Designing a minibinder against a DinB superfamily protein

The binder covers a patch of this DinB superfamily protein where helices meet loops, a surface that mixes charged side chains, hydrophobic ones and exposed backbone. All structures and effects on binding described here are computed, and none has been tested by experiment.

Target sequence: MDRKSIIQQYWQFAAEKEGWYPPYADALRDVDASLASWRPEGAAANTIWETVAHVIYFKERLIRRIKGFADQPLSGNDETFVVKGSGEAAWQDAVAKLFDTHRTLGRLLQDMEDGDLDTPAPSEPIGAQFLDLTVHDAYHTGQIIFIRKLKGAWPSHRSFS

Starting design, 80 residues: GAFFRYSGMTAEELMEVIIKRLKKSNSPEDRKLARILEYGNWPKIVRAIKKYLERHPDNEDIRALLEMLLEQQQNDTPPV

The patch includes the target's helical residues R64 to K67, R107, L108, D111 and I126, and its loop residues G68 to A70, M112 and T119 to P122. Each candidate makes replacements in the running best, initially the starting design, and is compared with it. Replacements are always in the binder.

What does N to A at position 41 do? N41 sits in a binder loop, grazing the target's I66, M112, D116 and I126.

Result: Predicted binding is stronger, and this becomes the running best. A41 still brushes the three hydrophobic residues, which may suit a methyl group better than an amide. The binder's K44 trades its salt bridge to target D116 and its hydrogen bond to the D111 backbone for a salt bridge with D111. Binder L37 gains a backbone hydrogen bond to target K67.

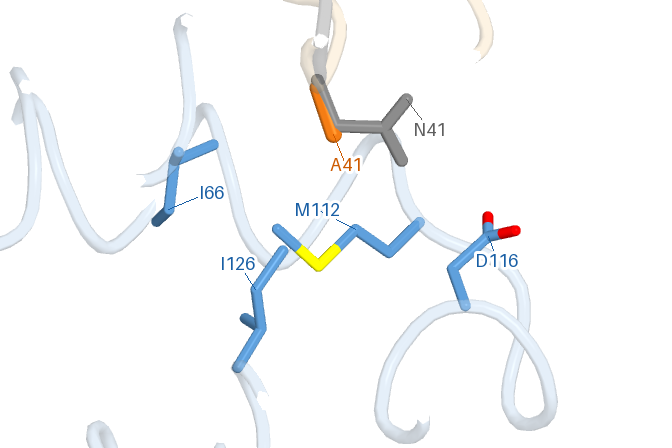
N to A at position 41 beside target I66, M112, D116 and I126, with the old side chain gray, the new one orange and target residues blue. Only one of the repeated predictions is pictured each time, with dashes for its possible hydrogen bonds; the text counts only contacts that most of the models share.

How about W to M at position 42? In the binder's fourth helix, W42 rests against target I66, K67, G68 and T119, shares a backbone hydrogen bond with I66, and hydrogen-bonds to the backbone of P120.

Result: The candidate is predicted to bind more weakly and is dropped. M42 keeps the I66 backbone bond but packs only against K67 and G68. Methionine lacks the broad ring and its NH donor, a likely loss that new polar contacts elsewhere do not offset.

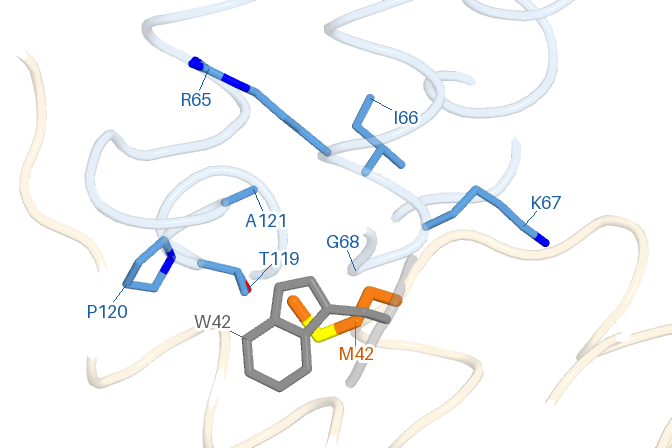
W to M at position 42, with target R65 to G68 and T119 to A121.

What happens with E to F at position 38 and I to E at position 45? E38, in the third helix, makes a backbone hydrogen bond to target K67, and I45, in the fourth, packs against that same lysine.

Result: Predicted binding is far weaker, with no reliable placement of the binder, so the pair is discarded. Removing an acid near the lysine or putting a charge at a hydrophobic contact could each be responsible.

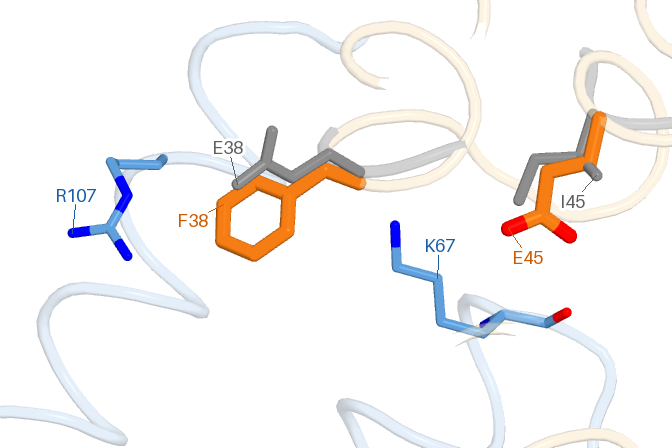
E to F at position 38 and I to E at position 45, with target K67 and R107.

What of K to R at position 44 with L to I at position 69? K44 forms the salt bridge with target D111, while L69, in the fifth helix, lies against target G68 and F69.

Result: Modelled binding weakens, and neither is kept. R44 preserves the bridge, but I69 only skims the target, and binder Q72 loses its hydrogen bond to the backbone of target A70. Isoleucine's different branching may fit less well, although the arginine could contribute too.

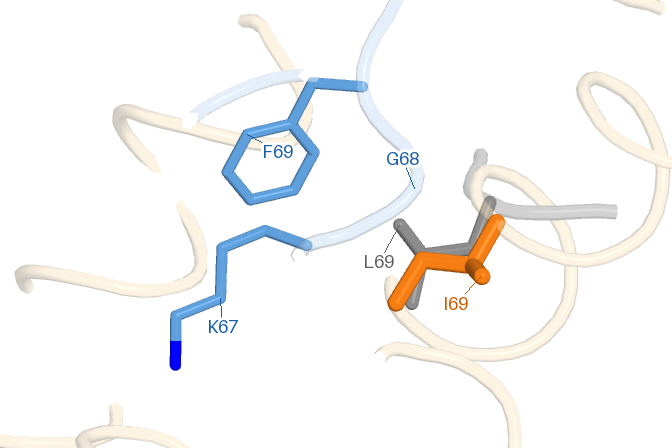
L to I at position 69, with target K67, G68 and F69.

What follows from L to F at position 37? L37, in the third helix, hydrogen-bonds to target K67 through its backbone.

Result: Predicted binding is about the same, and leucine stays. F37 makes the same bond, which does not require a particular side chain.

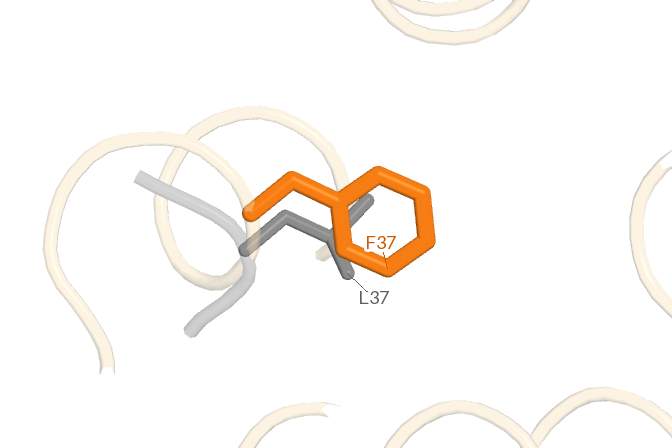
L to F at position 37, with no target residue close enough to be drawn.

And V to Q at position 80? V80 ends the binder chain and has no lasting contact with the target.

Result: This candidate is set aside, with weaker predicted binding. Q80 makes no lasting contact either, so the contacts leave the decline unexplained.

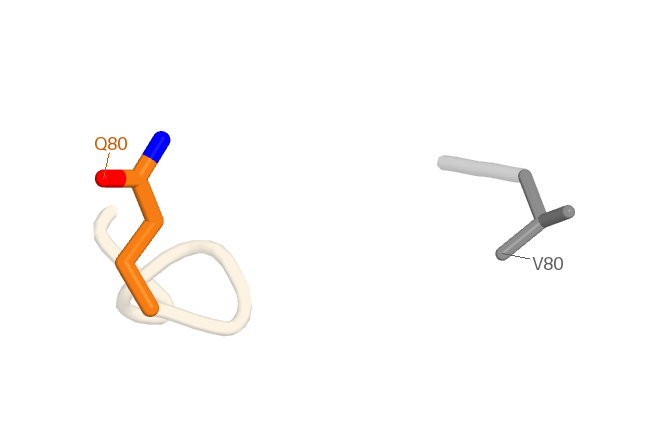
V to Q at position 80, the old binder laid onto the new pose, with no target residue near enough to draw.

How do I to V at position 19 and G to S at position 40 fare? I19, in the second helix, does not engage the target, and the loop residue G40 lightly touches target K67, L108 and D111.

Result: The pair gives stronger predicted binding and joins the running best. S40 hydrogen-bonds to D111, V19 stays off the interface, and binder L37 loses its bond to K67. A hydroxyl meeting a carboxylate is a plausible source of the gain, but the serine is never tried alone.

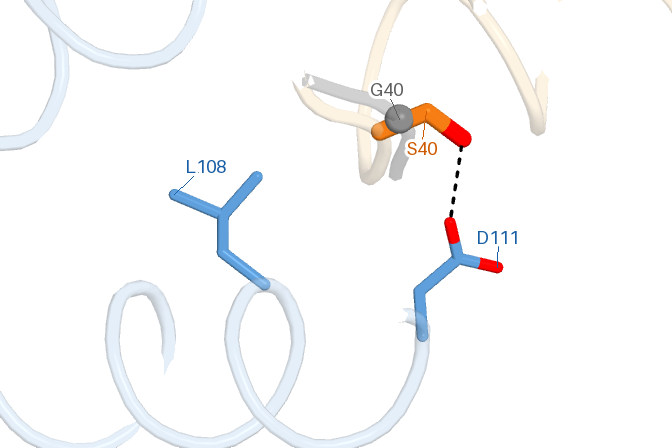
G to S at position 40, with target L108 and D111.

What does Y to F at position 39 change? Y39, in the third helix, lies against target R107.

Result: Predicted binding is essentially unchanged, so tyrosine remains. F39 packs against R107 too, suggesting that the ring matters more than the hydroxyl.

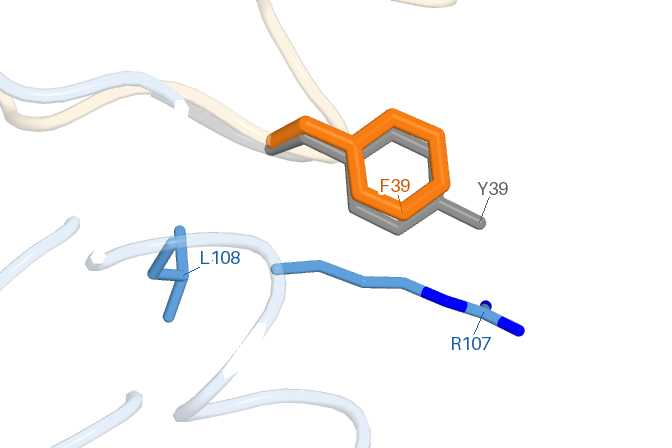
Y to F at position 39, with target R107 and L108.

What about E to Y at position 12 with D to V at position 76? E12, in the second helix, packs against target R64 and F69, and D76, in the fifth, against target P122.

Result: Binding is predicted to be much weaker, and both are dropped. Y12 retains both partners, while V76 only grazes P122. Losing a negative charge near R64 or loosening the proline contact might be the cause.

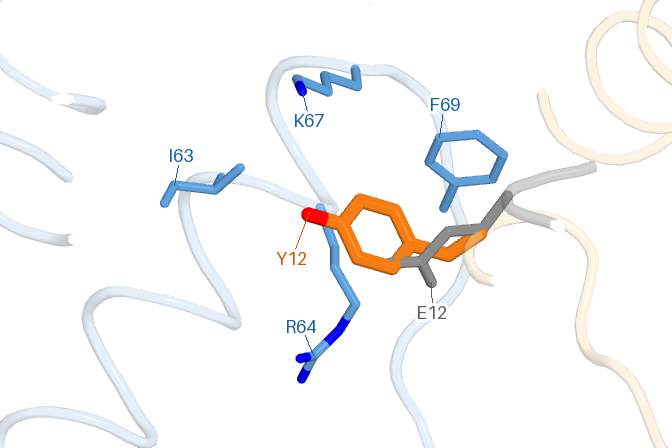
E to Y at position 12, with target I63, R64, K67 and F69.

What comes of combining A to Y at position 11, E to R at position 12, L to E at position 37 and Q to L at position 72? A11 rests on target F69, and E12 on R64 and F69. L37 brushes target K67, and Q72 brushes G68 to A70.

Result: Predicted binding is far weaker, the model finds no dependable arrangement, and the candidate is discarded. Arginine could repel R64 and tyrosine could crowd F69, but no single replacement can be blamed.

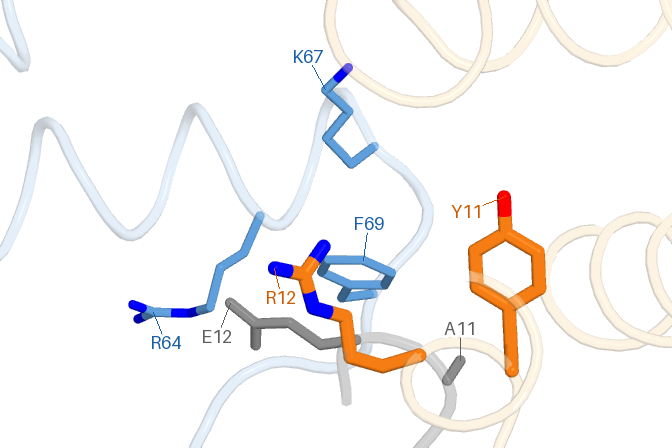
E to R at position 12 and A to Y at position 11, with target R64, K67 and F69.

How does E to Q at position 12 fare with Q to M at position 72? E12 lies against target R64 and F69, while binder Q72, in the fifth helix, skims G68 to A70.

Result: The prediction is for weaker binding, so neither is kept. Q12 holds the same partners and M72 packs against F69, but binder D76 stops packing against target P122. Glutamine has glutamate's shape without its charge, which hints that charge matters, though methionine may share the blame.

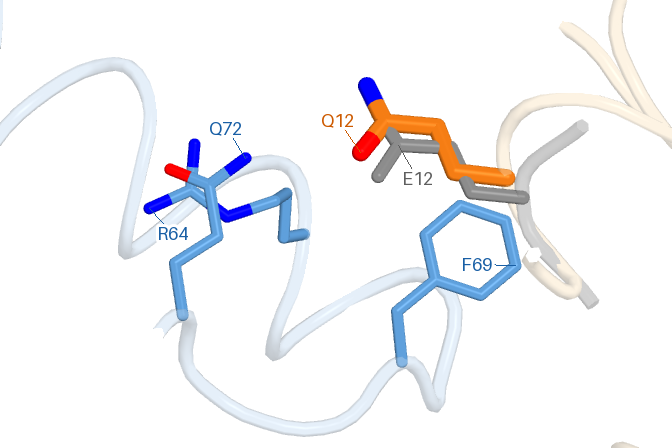
E to Q at position 12, with the target's R64, F69 and Q72.

What happens with I to L at position 49, D to N at position 76, T to R at position 77 and P to A at position 79? Only D76 steadily touches the target, at P122. I49 is in the fourth helix, T77 in the fifth and P79 in the tail.

Result: Predicted binding strengthens, and all four enter the running best. N76 still rests against P122 and the others stay off the interface, so the contacts do not account for the gain.

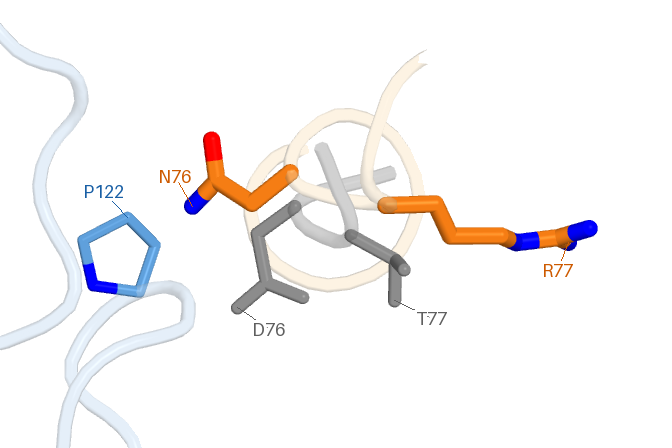
D to N at position 76 and T to R at position 77, with target P122.

What does L to I at position 37 do? L37 at this stage only brushes target K67.

Result: Leucine stays, as predicted binding is weaker. I37 and binder S40 gain backbone hydrogen bonds to K67, but binder I45 no longer packs against it. Isoleucine branches closer to the backbone than leucine or the tolerated phenylalanine, which may disturb the helix.

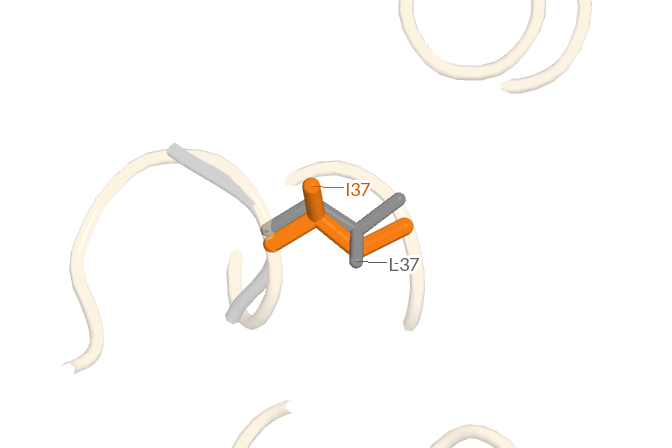
L to I at position 37, with no target residue close enough to be drawn.

What about A to S at position 41 with W to Y at position 42? A41 grazes target I66, M112 and I126, and W42 spans from I66, K67 and G68 to T119 and P120.

Result: Modelled binding is weaker, and the pair is dropped. S41 brushes I66 and D111. Like methionine, Y42 keeps the I66 backbone bond but loses the packing against I66 and T119 and the bond to P120. Binder P43 also leaves T119. The repeated pattern suggests that tryptophan's reach matters, although serine may contribute.

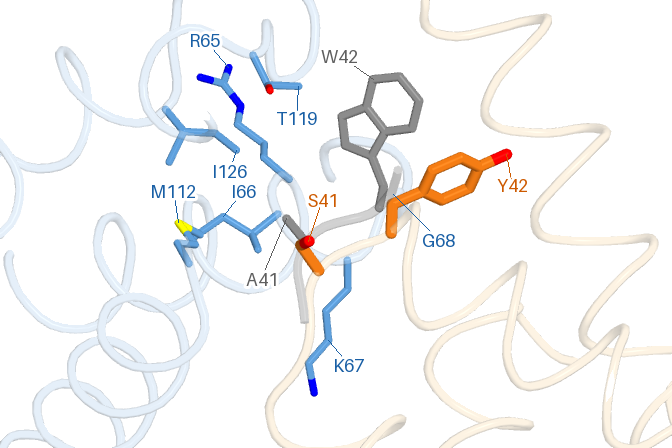
W to Y at position 42 and A to S at position 41, with target R65 to G68, M112, T119 and I126.

What follows from E to A at position 12, L to I at position 37, E to H at position 38 and S to D at position 40? E12 packs against target R64 and F69, L37 grazes K67, E38 bonds to K67 through its backbone, and S40 hydrogen-bonds to D111.

Result: With far weaker predicted binding and no trustworthy placement, this candidate is discarded. It removes two acids near basic target residues and puts one beside D111, so mismatched charge is a plausible but unisolated cause.

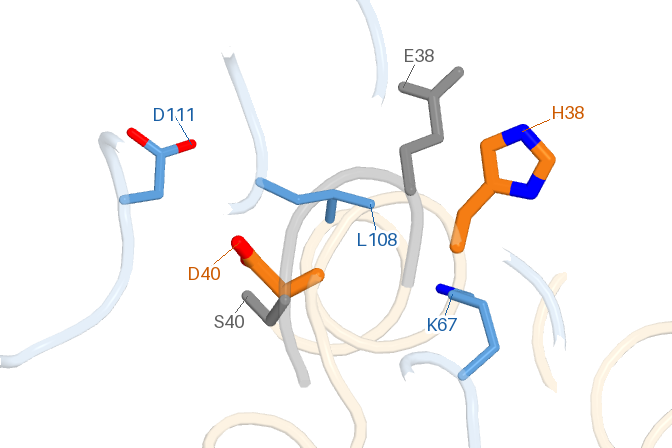
S to D at position 40 and E to H at position 38, with target K67, L108 and D111.

And E to V at position 12 on its own? E12 lies against target R64 and F69.

Result: Predicted binding weakens, and glutamate stays. V12 packs against F69 but not R64, while binder Q72 gains packing against F69. Every candidate replacing this glutamate fares worse, consistent with a long acidic side chain suiting the nearby arginine.

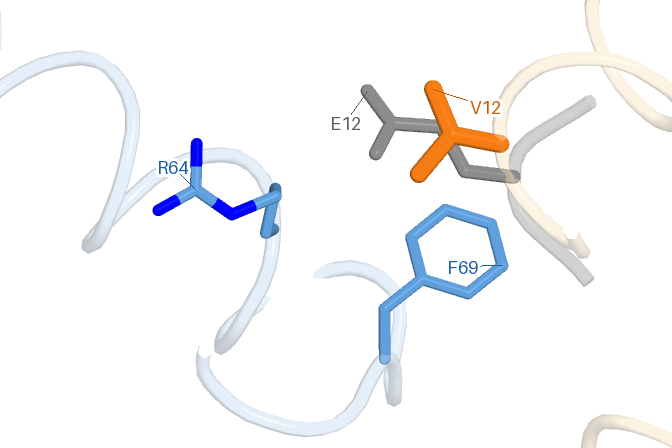
E to V at position 12, with target R64 and F69.

What do N to K at position 75 and P to R at position 78 bring? Both sit late in the fifth helix, without steady target contact.

Result: Stronger binding is predicted, and both join the running best. Neither new side chain engages the target. Binder L37 regains its backbone bond to target K67, and binder L69 stops packing against G68. Removing proline might steady the helix, but the contacts offer no clear explanation.

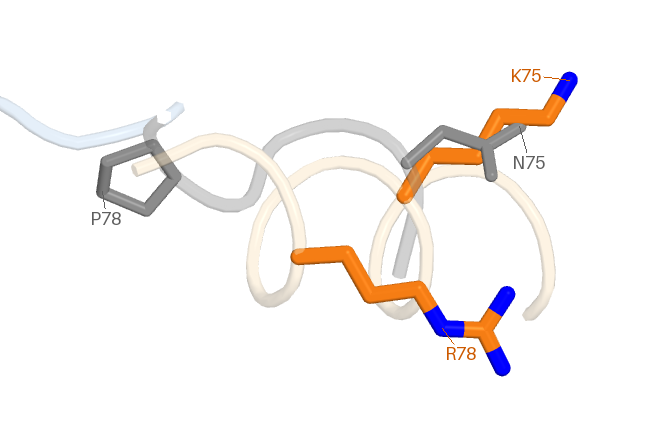
N to K at position 75 and P to R at position 78, with no target residue close enough to be drawn.

This candidate is the overall best, with a confidently modelled interface and far stronger predicted binding than the start. It carries V19, S40, A41, L49, K75, N76, R77, R78 and A79.

Final design: GAFFRYSGMTAEELMEVIVKRLKKSNSPEDRKLARILEYSAWPKIVRALKKYLERHPDNEDIRALLEMLLEQQQKNRRAV

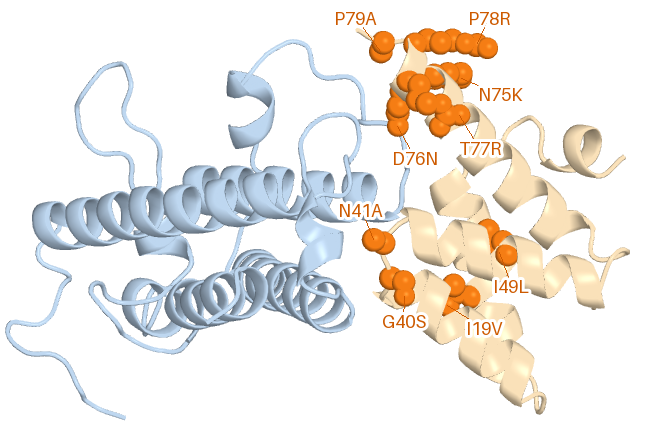
The whole final complex, with the target pale blue, the binder pale orange and side chains that differ from the start as orange spheres.

So what does this target want from a binder? The predictions favor tryptophan at position 42, reaching from target I66 to P120, with alanine at 41. They favor glutamate at 12 near target R64, and an aromatic ring at 39 against R107. In the best design, serine at 40 and lysine at 44 meet target D111, while the backbones of 37 and 38 and isoleucine at 45 hold K67. Binder A11, M15 and L69 cover target F69, and binder P43, Q72 and N76 rest on T119, A70 and P122 respectively, though none of these is varied alone.

The predictions argue against smaller side chains at 42, losing the acid at 12, isoleucine at 37 and glutamine at 80. Combined replacements also suggest avoiding an acid at 40 or 45, isoleucine at 69 and the loss of glutamate at 38, with less certainty about each.